Q: How does a small protein grip a helical surface where greasy side chains alternate with tiny glycines and alanines, and lysines and histidines line the edges? The target is a carboxymuconolactone decarboxylase-like domain-containing protein from Gammaproteobacteria.

Target: MDSKTKELIAIGASITANCIPCLDFHITKAREYGATEKELIIASKIGQHVKNGADKKVSEHAAKQLSQFHEEQVDDVCQCD

Starting binder: SSETDEIIETAKELFDEVLEDEDFKKALKDPEKAIEVFFDIVDDLPDNPIELMFLGNAVMLVAKGMPPDDAKETLKETIKEWLEES

This is the structural model for those sequences.
Amino acid sequence: MDSKTKELIAIGASITANCIPCLDFHITKAREYGATEKELIIASKIGQHVKNGADKKVSEHAAKQLSQFHEEQVDDVCQCD
Amino acid sequence: SSETDEIIETAKELFDEVLEDEDFKKALKDPEKAIEVFFDIVDDLPDNPIELMFLGNAVMLVAKGMPPDDAKETLKETIKEWLEES
Repeated sequence: MDSKTKELIAIGASITANCIPCLDFHITKAREYGATEKELIIASKIGQHVKNGADKKVSEHAAKQLSQFHEEQVDDVCQCD
Repeated sequence: SSETDEIIETAKELFDEVLEDEDFKKALKDPEKAIEVFFDIVDDLPDNPIELMFLGNAVMLVAKGMPPDDAKETLKETIKEWLEES
């Protein structure tokens, strides 16, 4: 795997980690290895998409855990097994 | 589609291989080291940058503390959404 591809993957990983200094470093390195603007944008969009998916998982888990404090939800009242 | 399903199943298998790797497991507490070990594990695989980006970003969720099963499901869902929206 070439160095450009490694840096593009690391851009997405920096976004999922909320690490702005990491993101800046890997964008700079990817440009040095010849990454195009289109390649940088795609890597960023994939990173954002994976991060959004992870955030959704965390939010769903939190909602499930908090439902045990008897939040008003129709499904909890109907006793659906 | 069956092609989308094959891509997802391959990604799930590679995810499990990365998480089973002893060097990757040792590196999980240091995200910068974990990503370097990930690159070593996948270095000889067919070059598909898009799929490797999804895989790499998903295994890094585990390094950041997401349970592996949730990260693997995130990998599956995000690939499916990306391929169906493009």

A: It has to match both shape and polarity, here mainly with its third, fourth and fifth helices. All structures and binding outcomes that follow are computed, not measured.

Q: What affinity change is expected with threonine in place of the binder's Phe38 and arginine in place of Ile50?

A: A large decrease. Phe38 lies against target Ile9, and Ile50 against target Ile46. Threonine loses its contact and arginine only grazes, so both nonpolar patches probably lose cover.

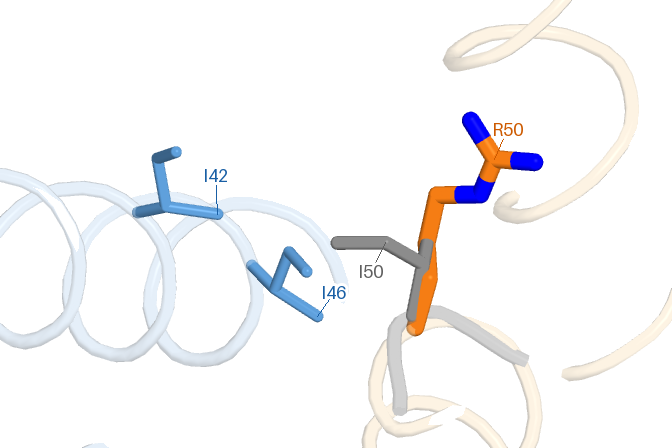
Arginine in place of Ile50, near target Ile42 and Ile46, with the old side chain gray, the new orange and target residues blue. Throughout, dashed lines are the polar contacts of just the one model drawn; a bond that most other predictions lack is treated as absent in the text.

Q: What is predicted for phenylalanine in place of Leu61, aspartate in place of Glu73 and leucine in place of Thr74?

A: Decline. The larger residues reach more of the target, but Asp73 nearly loses target Lys57, and binder Met60 leaves target Ala13. The bulk may disturb the fit.

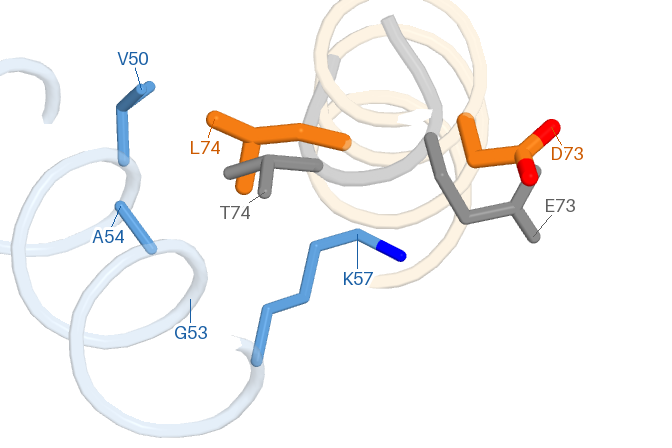
Leucine in place of Thr74 and aspartate in place of Glu73, near target Val50, Gly53, Ala54 and Lys57.

Q: Would glutamine in place of Glu73 and threonine in place of Trp82 be worth keeping?

A: No, predicted binding falls sharply. Gln73 still meets target Lys57. Trp82, however, spans target Lys45, Ile46 and His49, whereas threonine just brushes His49. Losing the broad ring is the likelier cause.

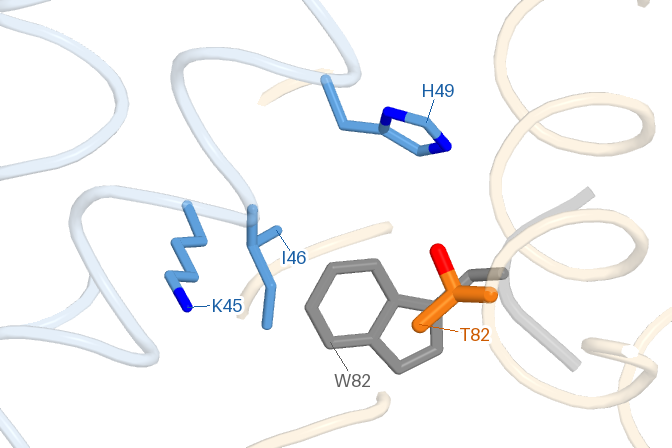
Threonine in place of Trp82, near target Lys45, Ile46 and His49.

Q: How does a variant with leucine in place of both Phe38 and Phe39, and isoleucine in place of Asp43, stack up against the baseline?

A: Behind it in predicted binding. Leu39 stays engaged, but Leu38 has little hold on target Ile9, and isoleucine cannot make Asp43's hydrogen bond to the backbone of target Met1.

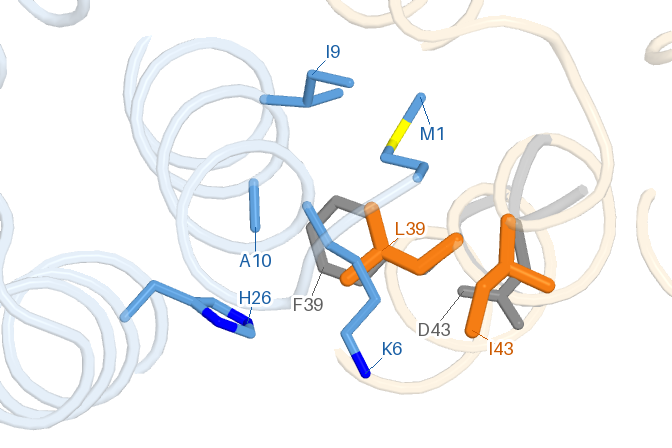
Leucine in place of Phe39 and isoleucine in place of Asp43, near target Met1, Lys6, Ile9 and Ala10, with the old binder laid onto the new pose.

Q: Does predicted binding drop with isoleucine in place of Lys64 and leucine in place of both Met66 and Thr78?

A: Yes, steeply. The originals touch target Ala17, Ala54 and His49 respectively. The variant has no reliable modelled placement, so contacts cannot explain why.

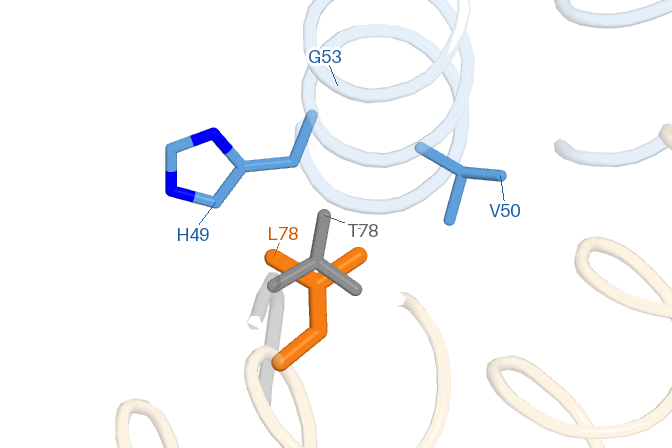
Leucine in place of Thr78, near target His49, Val50 and Gly53.

Q: What is expected from tyrosine in place of Phe38, asparagine in place of Leu52 and aspartate in place of Glu81?

A: A large loss of affinity. Asn52 reaches target Met1, but Tyr38 slackens against target Ile9, and the shorter Asp81 loses the hydrogen bond to target His49. Either loss could contribute.

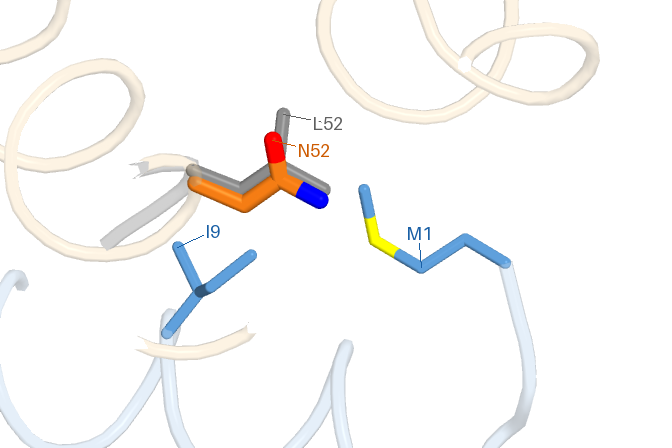
Asparagine in place of Leu52, near target Met1 and Ile9.

Q: A verdict on the predicted effect of alanine in place of Gly56 and serine in place of Asn57?

A: Improvement, and this becomes the baseline. Asn57 hydrogen-bonds to the backbone of target Ala13; serine bonds instead to the target's Gly12 backbone and Thr16. Its smaller size may suit this close approach, while Ala56, only skimming the target, may steady the fourth helix.

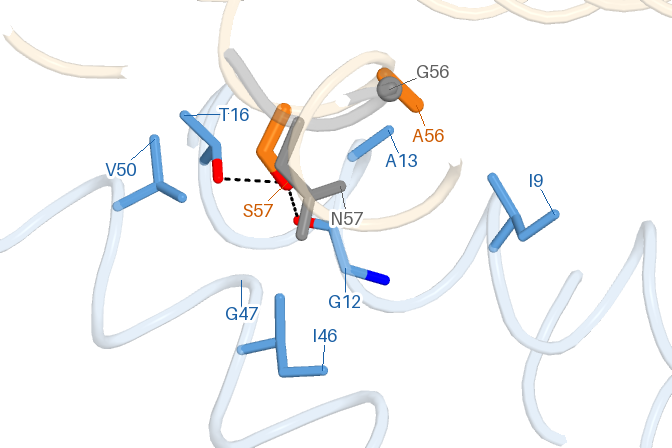
Serine in place of Asn57 and alanine in place of Gly56, near target Ile9, Gly12, Ala13, Thr16 and Val50.

Q: Are isoleucine in place of Met53 and valine in place of Thr74 worth adopting?

A: Not especially; predicted binding barely changes. Isoleucine fills the same hydrophobic site among target Leu8, Ile9, Ala43 and Ile46. Valine, shaped like threonine, keeps target Gly53 and Ala54 and adds Lys57.

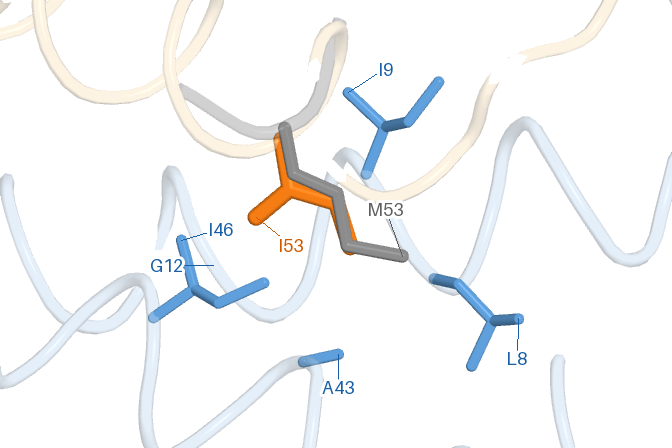
Isoleucine in place of Met53, among target Leu8, Ile9, Ala43 and Ile46.

Q: Where do leucine in place of Phe39, isoleucine in place of Met53 and arginine in place of Lys64 stand against the baseline?

A: Ahead in predicted binding, so all are carried forward. Ile53 and Arg64 keep their predecessors' partners. Leu39 adds a backbone hydrogen bond with target Lys6, and binder Ile35 gains target Ser14 and Cys22. The third helix may sit better, though no single change can claim credit.

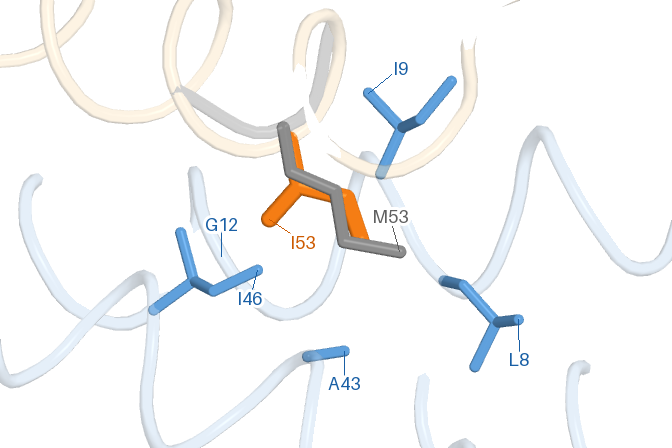
Isoleucine in place of Met53, beside target Leu8, Ile9, Ala43 and Ile46.

Q: Judge arginine in place of Phe38, leucine in place of Asp47 and alanine in place of Ser57: does predicted binding drop?

A: Yes, heavily. Arg38 hardly reaches target Ile9, Leu47 leaves target Met1, and Ala57 lacks serine's hydrogen bonds to target Gly12 and Thr16. All three may contribute.

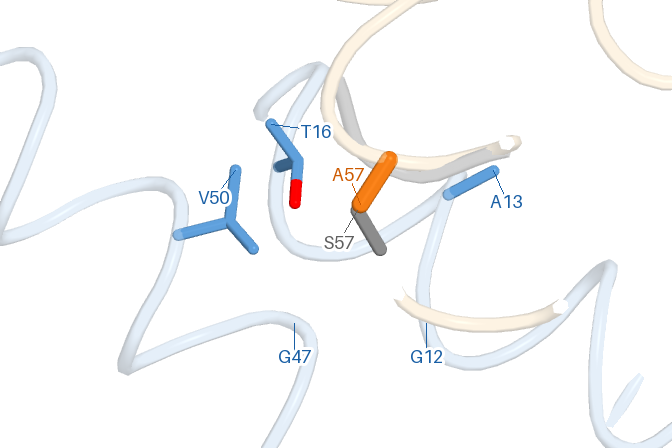
Alanine in place of Ser57, near target Gly12, Ala13, Thr16 and Val50.

Q: What affinity change is expected with proline in place of Ile35 and glutamate in place of Thr78?

A: A large decrease. Ile35 nestles among target Ala10, Ala13, Ser14, Cys22 and His26; proline gives up nearly all of that and may distort the helix. Glu78 loses the backbone hydrogen bond with target His49 and puts charge beside target Val50.

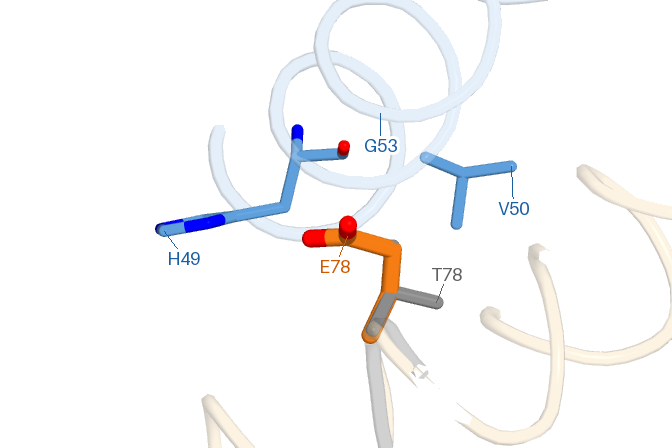
Glutamate in place of Thr78, near target His49, Val50 and Gly53.

Q: What is the predicted effect of serine in place of Asp70 and isoleucine in place of Glu77?

A: None. Ser70 still touches target Lys57, while Glu77's salt bridge to it disappears. That pairing seems dispensable, though a hydrogen bond from binder Glu81 to target His49 may compensate.

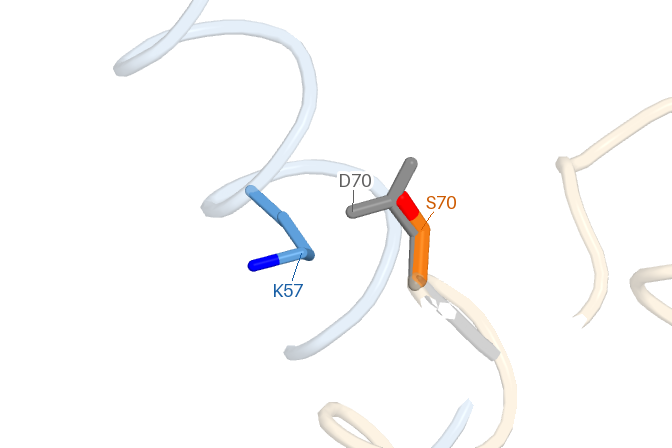
Serine in place of Asp70, near target Lys57.

Q: Should leucine in place of Phe38, arginine in place of Ile53 and asparagine in place of Ala58 be kept?

A: No, predicted binding is far weaker. Arg53 abandons the hydrophobic site for target Met1, plausibly because burying charge is costly. Leu38 loses target Ile9, although Asn58 bonds to that residue's backbone.

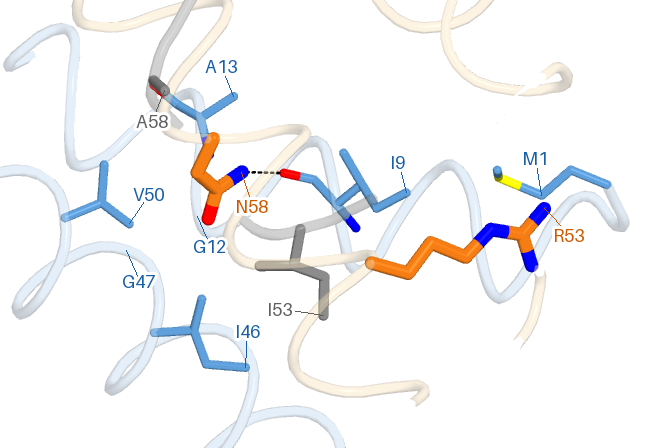
Arginine in place of Ile53 and asparagine in place of Ala58, near target Met1, Ile9, Gly12 and Ile46, with the old binder laid onto the new pose.

Q: How do arginine in place of Ser57 and phenylalanine in place of Met60 compare with the baseline?

A: Far behind in predicted binding, with no trustworthy arrangement to inspect. Serine sits close to the backbone of target Gly12, so arginine may simply not fit.

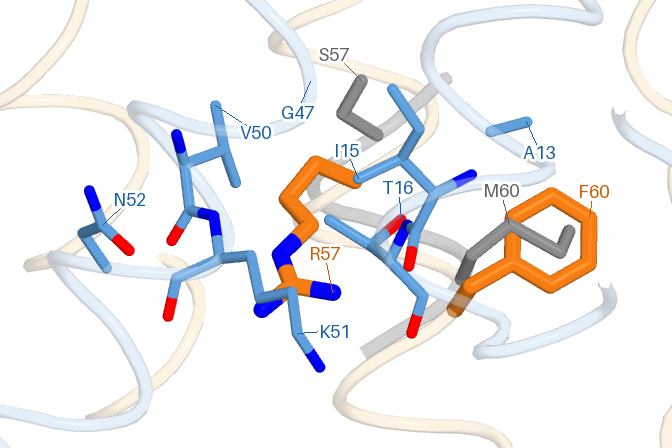
Arginine in place of Ser57 and phenylalanine in place of Met60, near target Ala13, Thr16 and Val50, with the variant laid onto the earlier pose.

Q: Does predicted binding drop with threonine in place of Asp47, phenylalanine in place of Met60 and aspartate in place of Glu73?

A: No, it holds steady. Phe60 covers target Ala13 and Ala17 as methionine does, which points to Arg57 as the previous step's problem. Losing target Met1 at Thr47 and loosening target Lys57 at Asp73 appear tolerable.

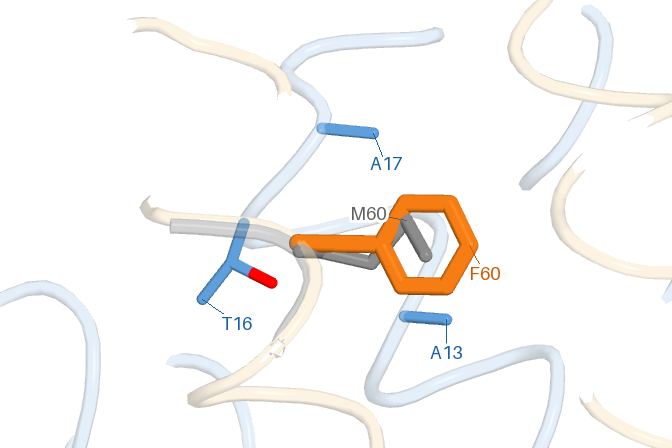
Phenylalanine in place of Met60, near target Ala13, Thr16 and Ala17.

Q: What is expected from phenylalanine in place of Asp47, glycine in place of Leu52 and lysine in place of Ala58?

A: Much lower affinity. Phe47 finds no lasting partner. Glycine sheds most of Leu52's contact with target Met1 and Ile9 and may loosen the helix, while Lys58 presses a charged side chain against target Val50.

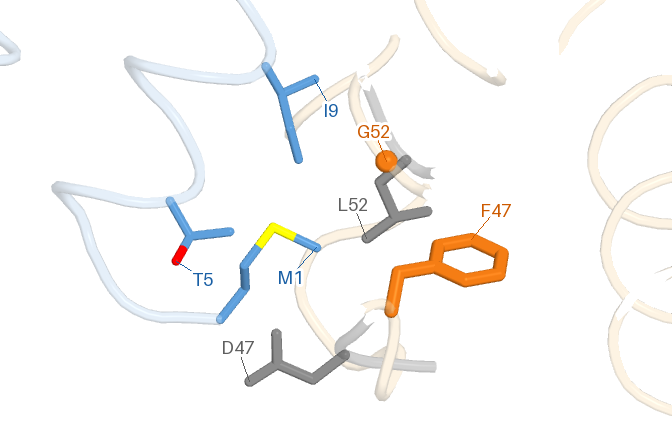
Glycine in place of Leu52 and phenylalanine in place of Asp47, near target Met1, Thr5 and Ile9.

Q: A verdict on the predicted effect of aspartate in place of Pro46, glutamine in place of Pro49 and valine in place of Leu52?

A: Negligible. Asp46 loses a faint contact with target Met1, Gln49 adds a hydrogen bond to target Thr5, and Val52 keeps target Ile9 but not Met1. This edge seems adaptable.

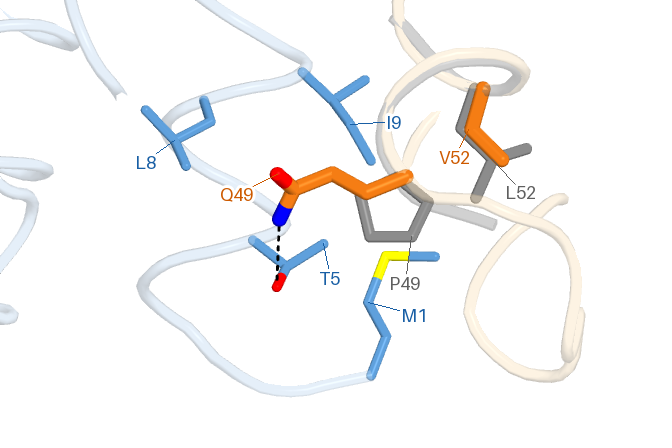
Glutamine in place of Pro49 and valine in place of Leu52, near target Met1, Thr5, Leu8 and Ile9.

Q: Which design is best overall?

A: The one carrying Leu39, Ile53, Ala56, Ser57 and Arg64. Its predicted binding is far better than the starting binder's, with a confidently modelled interface.

Final binder: SSETDEIIETAKELFDEVLEDEDFKKALKDPEKAIEVFLDIVDDLPDNPIELIFLASAVMLVARGMPPDDAKETLKETIKEWLEES

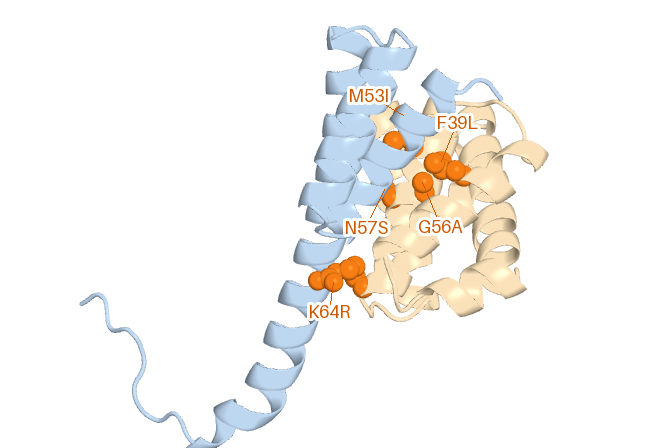
The final complex, target pale blue and binder pale orange, with side chains that differ from the start as orange spheres.

Q: What does this target want from a binder?

A: The predictions favor hydrophobic cover over the target's Ile9, Ile46, Val50 and nearby alanines, supplied by binder Ile35, Phe38, Leu39, Ile50, Phe54, Leu61 and isoleucine or methionine at 53. They favor a small hydrogen-bonding serine at binder position 57, with Thr78 and the broad Trp82 beside target His49. Binder position 60 accepts methionine or phenylalanine, and the edges near target Thr5 and Lys57 allow variety.

Because the changes come in groups, individual blame remains an inference. Still, the predictions argue against replacing binder Phe38, shrinking Trp82, putting proline at 35 or glycine at 52, and bringing long charged side chains into positions 50, 53, 57, 58 or 78.